# Mutating a nanobody against a Prunus S-protein homolog

The target is an S-protein homolog from Prunus, possibly a single domain of it.

Target sequence: MRGSTVLLLLVLGFIGQKSSCIDIFPGKKHFVRIVNQLEKEQLDYHCRSADDDLGLRSLLPNGEWEFGFRNDFLKTHWDCDFWYANYSAHFRAFDLDDDFLEKCGGAHCIWAAREDGISLFSITENEWYIELGWTENKPHF

Starting nanobody, numbered sequentially rather than by an antibody scheme: EVQLVESGGGLVQTGDSLRLSCAASGSSFAGMRNAWFRQAPGKQRELVARVSSSGRTFYADFAKVRFTISRDTAKQTVYLQMSSLRPEDTAVYYCAVYIGRDAYWGQGTQVTVSS

The two are predicted to dock like this:
């Protein structure tokens, strides 16, 4: 008369099993970090991927902001636009590409805005590298 | 203080090769991290290639096949070998050296590629 209790426990055991069904997409978590290293100016920025738009955001000098995402087997990339004063820049902030990932040197791609340009930090080298310069826009309407 | 002098620019035709040189002066070799950038009119200055202190190189997508950055540490000189030049390679090319968190720039050398 007690076989029903054993069967119930086995059924609950199977139902409670935590099998991962996404092992074919074991996406590693990656991050883009944005750092305002301008001496006095606010940085405005806007980062987007094919599927996500993070909206217009701002950082005061020495401010930082970071966002995380997981890659899937589809190509993942993020593009960012930066502005301060009458300057602007457009660049690829993340790309699921071996050469790009090697530039970041780790799970974080860390970008700094400075007056001399936009720099990427190499985690493996522990060094900053300017990757691009600013475009000067028309100064006033 | 470090000073960088680019040379080797000029007017060439589509398909030509050109070697740019960048020599450091004003002190001994200023840094072991070097880059070439370029800027066409109306465009932002963009990385062409760089070499890290460990000798690792990185290239922009447009440069990966056609351009080679190299360094001669004995001469304190960095080179950009450019082959299969196209009109869209027309720009001012700048040498840079990274010292600490800063970059130091040369005056630039004009490369013009005609059809």
């Amino acid at each position: 008369m007690r076989g029903s209790t054993v069967l119930l426990l086995l059924v609950l055991g199977f139902i409670g099993q935590k099998s991962s069904c996404i092992d074919i997409f074991p996406g590693k978590k990656h991050f883009v970090r944005i750092v305002n290293q301008l001496e006095k100016e606010q940085l405005d920025y806007h980062c987007r991927s094919a599927d996500d738009d993070l909206g217009l955001r701002s950082l005061l000098p020495n401010g930082e902001w970071e966002f995380g995402f997981r890659n899937d087997f589809l190509k993942t990339h993020w593009d960012c636009d930066f502005w301060y004063a009458n300057y602007s820049a457009h660049f690829r902030a993340f790309d699921l590409d071996d050469d790009f990932l090697e530039k970041c040197g780790g799970a974080h791609c860390i970008w700094a805005a400075r007056e001399d340009g936009i720099s990427l930090f190499s985690i493996t080298e522990n060094e900053w590298y300017i990757e691009l310069g600013w475009t000067e826009n028309k100064p006033h309407f | 203080e470090v000073q960088l002098v680019e040379s080797g620019g000029g007017l060439v035709q589509t398909g030509d090769s050109l070697r740019l040189s960048c020599a450091a002066s004003g002190s001994s070799f200023a840094g072991m991290r070097n880059a070439w950038f370029r800027q066409a009119p109306g465009k932002q200055r963009e990385l062409v290639a760089r070499v890290s202190s460990s000798g690792r190189t990185f290239y922009a997508d447009f440069a990966k096949v056609r351009f080679t950055i190299s360094r001669d540490t004995a001469k304190q000189t960095v080179y950009l070998q450019m082959s299969s030049l196209r009109p869209e390679d027309t720009a001012v090319y700048y040498c840079a050296v990274y010292i600490g968190r800063d970059a130091y720039w040369g005056q630039g050398t004009q490369v013009t590629v005609s059809s």

The structures here are modelled rather than measured, so every effect on binding is a prediction.

## p.Ser53Arg

Ser53, in the nanobody's CDR2, has no lasting contact with the target. With arginine there, the mutant is predicted to bind more tightly and becomes the working design. Arg53 forms a salt bridge with target Glu127, which nanobody Arg33 already engages. The long, positive side chain probably helps by reaching a carboxylate that serine cannot.

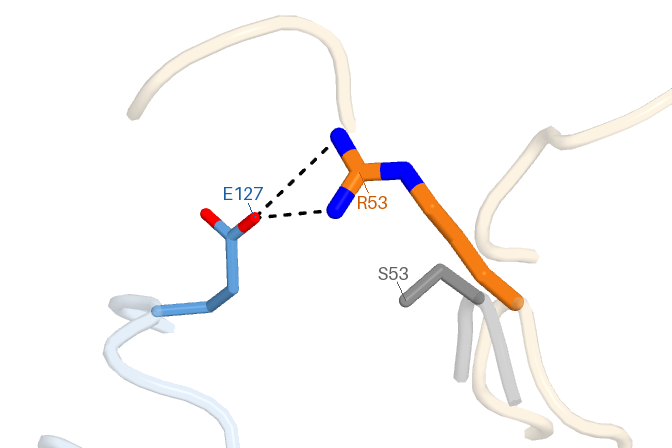
Close-up of p.Ser53Arg with target Glu127, showing the old side chain in gray, the new one in orange and the target in blue. Only one of the repeated predictions is pictured each time, with dashes for its possible hydrogen bonds; the discussion ignores those that don't recur across predictions.

## p.Arg53Asn + p.Asp102Glu

Nanobody Arg53 pairs with target Glu127, while Asp102 in CDR3 bridges to target Arg114 and lies near the like-charged target Asp116. The modelled interaction gets weaker with these two mutations, and neither is kept.

Asn53 makes no stable contact, and Glu102 loses its salt bridge while staying close to Asp116. Elsewhere, nanobody Arg56 gains a hydrogen bond to target Thr124, and nanobody Lys64 loses its bridge to target Asp97. Lost charge pairing is the likely cost, though it cannot be divided between the mutations.

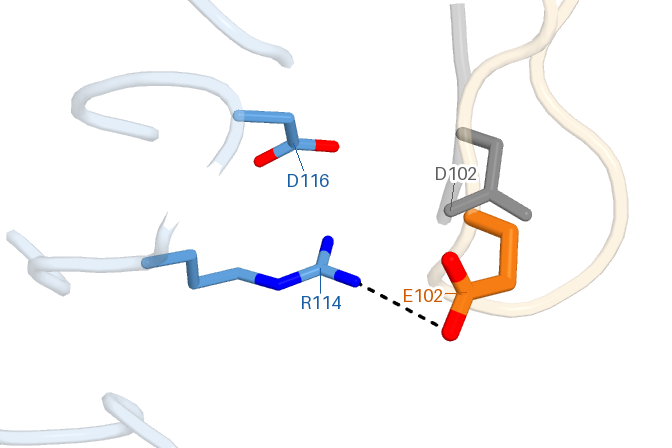
The p.Asp102Glu mutation beside target Arg114 and Asp116.

## p.Arg101Phe

Arg101 in CDR3 hydrogen-bonds to target Gln37 and rests against target Trp128. Its backbone bonds to target Arg114, whose positive charge sits near its own. The phenylalanine mutant comes out behind in the prediction, so arginine stays.

Phe101 preserves the backbone bond and the packing and removes the charge repulsion, but it cannot bond to Gln37. That polar contact seems to be worth more than the relief from Arg114.

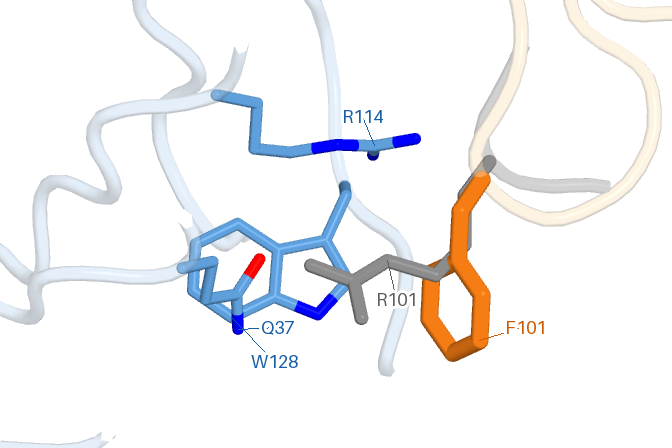
The p.Arg101Phe mutation with target Gln37, Arg114 and Trp128.

## p.Tyr98Trp

Tyr98 in CDR3 lies against target Tyr129 and Ile130 and hydrogen-bonds to the Ile130 backbone. Tryptophan leaves the modelled interaction about unchanged, and the working design keeps tyrosine.

Trp98 covers the same residues without the hydrogen bond. Nanobody Arg56 gains a bond to target Thr124, while nanobody Phe37, Lys64 and Arg101 lose contact with target Glu131, Asp97 and Trp128, respectively. A large aromatic ring can apparently serve here without the backbone bond.

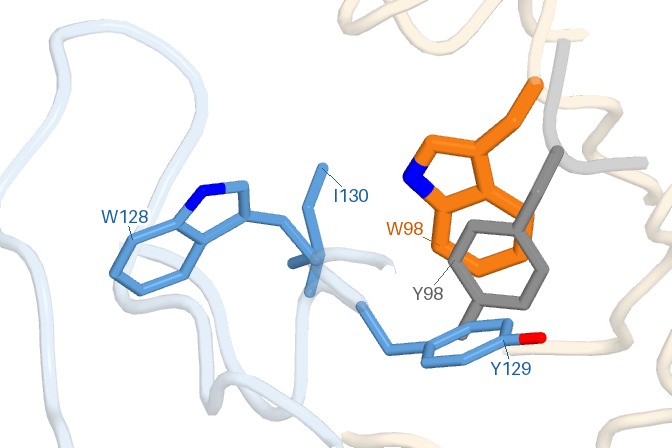
The p.Tyr98Trp mutation against target Trp128, Tyr129 and Ile130.

## p.Asp102Thr

Nanobody Asp102 has mixed surroundings, attracted by target Arg114 and repelled by target Asp116. With threonine, the modelled interaction gets stronger, and this mutant becomes the working design.

Thr102 hydrogen-bonds to Asp116. The salt bridge to Arg114 goes, as does the bond between Arg114 and the backbone of nanobody Arg101. Turning a repulsive neighbour into a hydrogen-bond partner probably outweighs those losses.

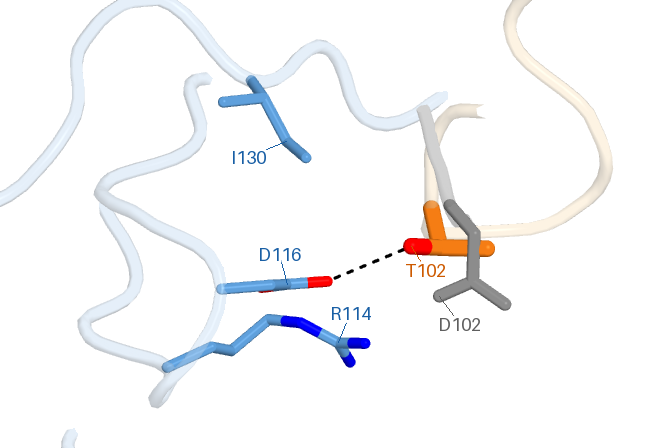
The p.Asp102Thr mutation among target Arg114, Asp116 and Ile130.

## p.Ser54Asp + p.Thr102Ser

Ser54 in CDR2 has no consistent partner on the target, and nanobody Thr102 bonds to target Asp116. The double mutant comes out ahead in the prediction, and both mutations are carried forward.

Ser102 retains the bond to Asp116, and Asp54 still finds no partner. Target Glu125, however, gains a salt bridge from nanobody Arg50 and a hydrogen bond from nanobody Ser52. Meanwhile, nanobody Arg50 and Arg56 stop packing against target Lys103 and Glu102, respectively. The benefit may come from CDR2 settling around Glu125, but neither mutation can be credited alone.

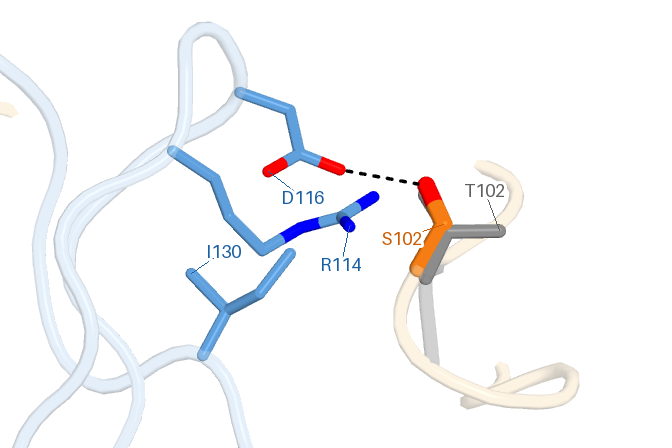
The p.Thr102Ser mutation with target Arg114, Asp116 and Ile130.

## p.Arg50Gln + p.Tyr98Leu

Arg50 in CDR2 now bridges target Glu125 and Glu131 and leans on target Tyr129. Nanobody Tyr98 covers target Tyr129 and Ile130 and bonds to the latter's backbone. This mutant is predicted to bind far more weakly and is dropped.

No reliable placement on the target emerges, so there are no new contacts to read. Removing a charge and an aromatic ring around Tyr129 plausibly undermines that part of the interface, although the two effects cannot be separated here.

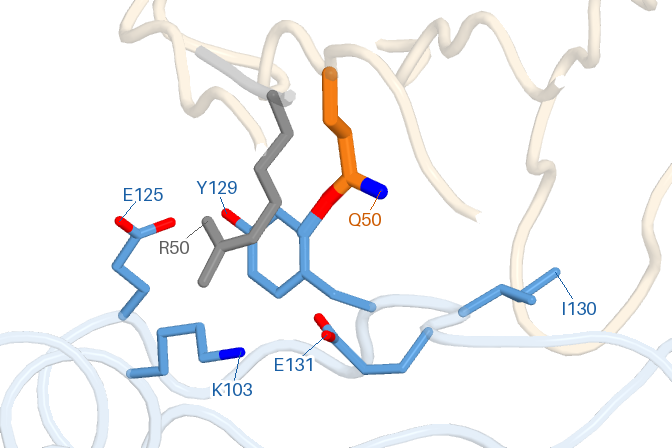
The p.Arg50Gln mutation with target Lys103, Glu125, Tyr129, Ile130 and Glu131.

## p.Tyr98Phe + p.Ala103Val

Both CDR3 residues face target Ile130. Tyr98 bonds to its backbone and packs against it and target Tyr129, whereas Ala103 only grazes it. The modelled interaction gets much weaker, leaving the working design as it is.

Phe98 keeps the packing but loses the hydrogen bond, and Val103 presses against Ile130. Nanobody Arg33 loses its bond to the target Trp128 backbone, and nanobody Arg50 its bridge to target Glu131. In partial return, nanobody Arg101 regains its backbone bond to target Arg114, and nanobody Asp61 no longer sits near target Asp95. Since tryptophan loses the Ile130 bond without penalty, that loss alone is an unconvincing explanation. Valine's bulk may shift the interface, but it is not tested separately.

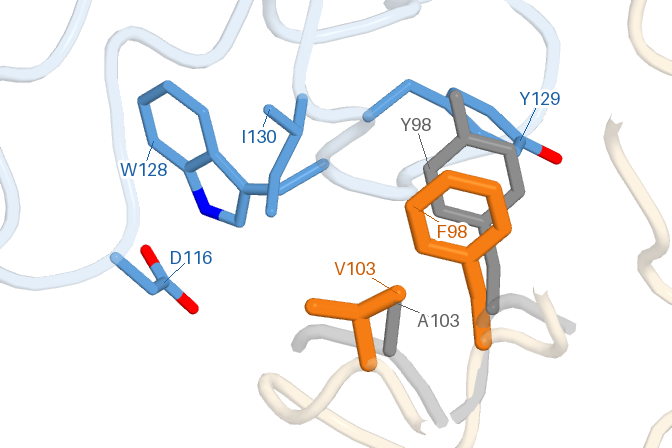
The p.Tyr98Phe + p.Ala103Val mutations with target Asp116, Trp128, Tyr129 and Ile130.

## p.Phe58Trp

Phe58 in CDR2 sits against target Lys103, on a helix. Enlarging the ring puts the mutant behind in the prediction, and phenylalanine is retained. Trp58 still touches Lys103, but nanobody Ser52 loses its bond to target Glu125. The bulkier indole may nudge CDR2 out of position without adding a useful contact.

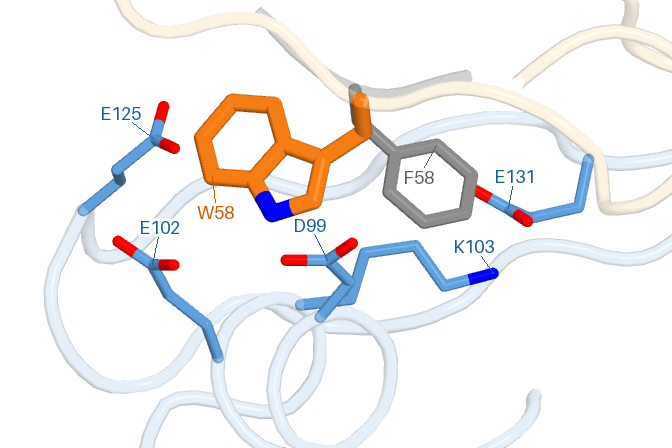
The p.Phe58Trp mutation with target Asp99, Glu102, Lys103, Glu125 and Glu131.

## p.Arg50Lys

Nanobody Arg50 spans target Glu125 and Glu131 while resting on target Tyr129. The lysine mutant, which carries the same charge, is predicted to bind much more weakly and is set aside.

Lys50 holds on to Glu131 and Tyr129 and also touches target Lys103. However, Glu125 loses both its bridge from this position and its bond from nanobody Ser52. Charge alone appears insufficient: arginine's broad guanidinium group can probably serve both carboxylates in a way that lysine's amine cannot.

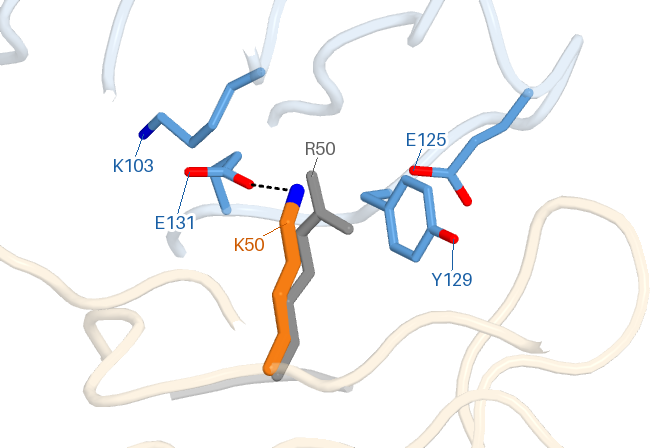
The p.Arg50Lys mutation among target Lys103, Glu125, Tyr129 and Glu131.

## p.Arg50Tyr + p.Ser52Gly

Nanobody Arg50 and Ser52 share target Glu125 as a partner, and Arg50 also contacts target Tyr129 and Glu131. Replacing both leaves the mutant far behind in the prediction, and neither mutation is adopted.

The complex has no dependable modelled arrangement. Tyrosine cannot supply the salt bridges and glycine has no hydroxyl, so a lost hold on the glutamates is a reasonable guess.

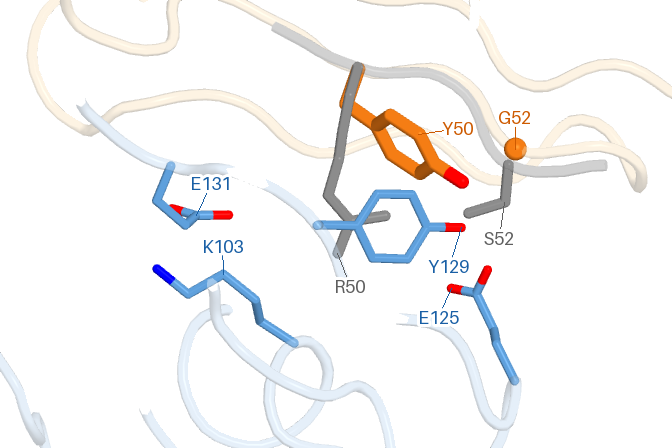
The p.Arg50Tyr + p.Ser52Gly mutant overlaid on the working design's pose, with target Lys103, Glu125, Tyr129 and Glu131.

## p.Phe58Leu

Here the ring of nanobody Phe58, which lies against target Lys103, gives way to a smaller, branched side chain. The modelled interaction gets weaker, so Phe58 stays.

Leu58 touches target Glu102 as well as Lys103, but nanobody Ser52 loses its bond to target Glu125, and nanobody Asp61 comes near the like-charged target Asp97. Both a larger and a smaller residue cost the Ser52 bond, which suggests that phenylalanine's size and shape help seat CDR2.

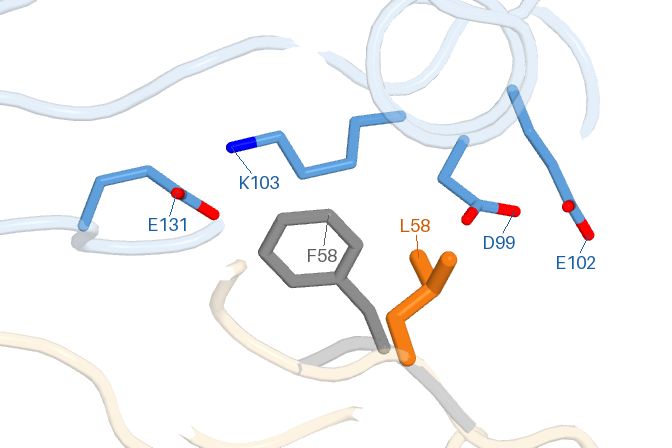
The p.Phe58Leu mutation with target Asp99, Glu102, Lys103 and Glu131.

## p.Arg50Tyr

Nanobody Arg50, the partner of target Glu125, Tyr129 and Glu131, now becomes tyrosine with Ser52 left intact. Predicted binding is far weaker, and arginine remains in the working design.

The nanobody cannot be placed with any certainty. This mutation is therefore damaging even without p.Ser52Gly, presumably because a neutral ring cannot balance the neighbouring carboxylates.

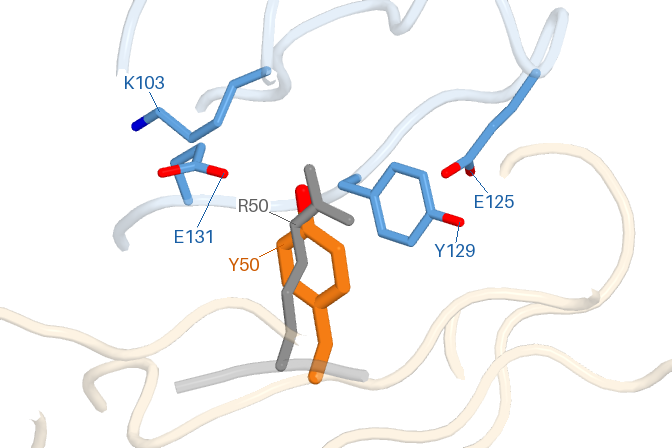
The p.Arg50Tyr mutation with target Lys103, Glu125, Tyr129 and Glu131.

## p.Arg50Tyr + p.Tyr98Leu

Nanobody Arg50 and Tyr98 both touch target Tyr129, with the former also engaging target Glu125 and Glu131 and the latter target Ile130. The mutant comes out far behind in the prediction and is discarded.

Its position on the target is unresolved. Leucine does not rescue p.Arg50Tyr, and because that mutation is so costly alone, little can be inferred about Leu98 itself.

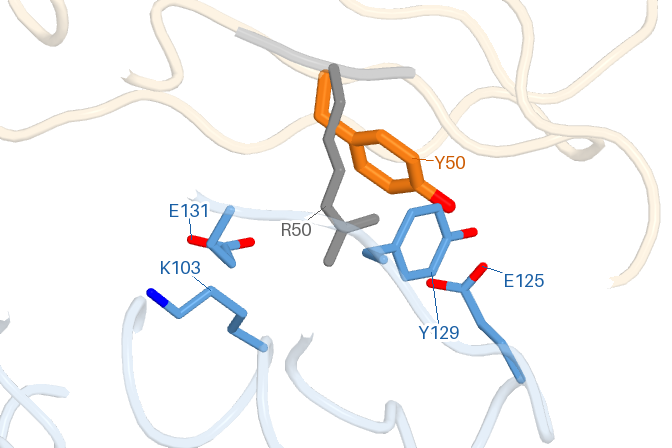
The p.Arg50Tyr mutation in the double mutant, overlaid on the working design's pose, with target Lys103, Glu125, Tyr129 and Glu131.

## p.Tyr98Lys

Nanobody Tyr98 lays its ring across target Tyr129 and Ile130 and bonds to the Ile130 backbone. With lysine, the modelled interaction gets far weaker, so tyrosine is kept.

The model gives no trustworthy contacts to inspect. A flexible, charged side chain is probably a poor substitute for an aromatic face on this largely nonpolar patch.

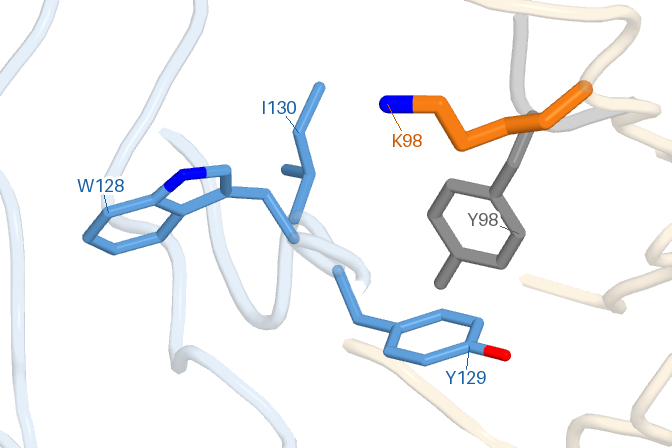
The p.Tyr98Lys mutant overlaid on the working design's pose, with target Trp128, Tyr129 and Ile130.

## The final design: p.Ser53Arg + p.Ser54Asp + p.Asp102Ser

The best design of the run carries these three mutations. It is predicted to bind far more tightly than the starting nanobody, and its interface is modelled with confidence.

Final sequence: EVQLVESGGGLVQTGDSLRLSCAASGSSFAGMRNAWFRQAPGKQRELVARVSRDGRTFYADFAKVRFTISRDTAKQTVYLQMSSLRPEDTAVYYCAVYIGRSAYWGQGTQVTVSS

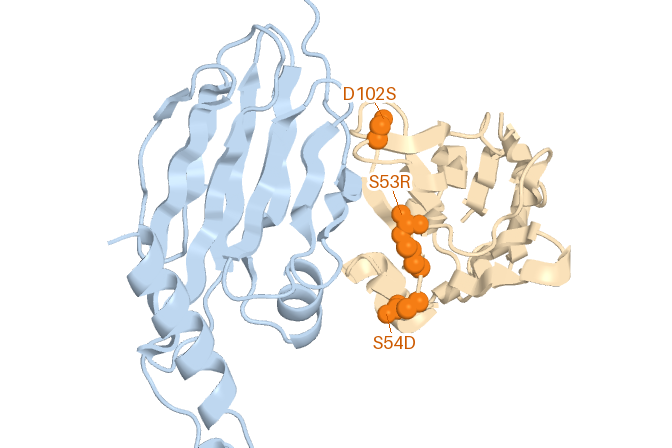
The whole final complex, with the target in pale blue, the nanobody in pale orange and the side chains that differ from the start as orange spheres.

## What this target wants from a binder

The predictions favor a binder that lies along the target from Glu125 to Gly133, meeting its glutamates with arginines. Nanobody Arg50 bridges Glu125 and Glu131, supported by the Ser52 hydroxyl, while Arg33 and Arg53 pair with Glu127. Target Tyr129 and Ile130 call for a large aromatic at nanobody position 98, where tyrosine and tryptophan fare about equally.

Around this core, the models favor phenylalanine at nanobody position 58 against target Lys103, arginine at 101 reaching target Gln37, and a small hydroxyl side chain at 102 facing target Asp116. Nanobody Asp54 is retained, but its own contribution is unknown.

Other nanobody contacts go untested. Framework Phe37 covers target Ile130 and Glu131, while Gln44, Arg45 and Leu47 hydrogen-bond to the target backbone. Arg56 pairs with target Glu102 and Glu125, and Lys64 with target Asp97 and Asp99.

The predictions argue most strongly against replacing nanobody Arg50, even with lysine, putting lysine at 98, or combining Phe98 with Val103. To a lesser degree, they disfavor tryptophan or leucine at 58, phenylalanine at 101 and an acidic side chain at 102.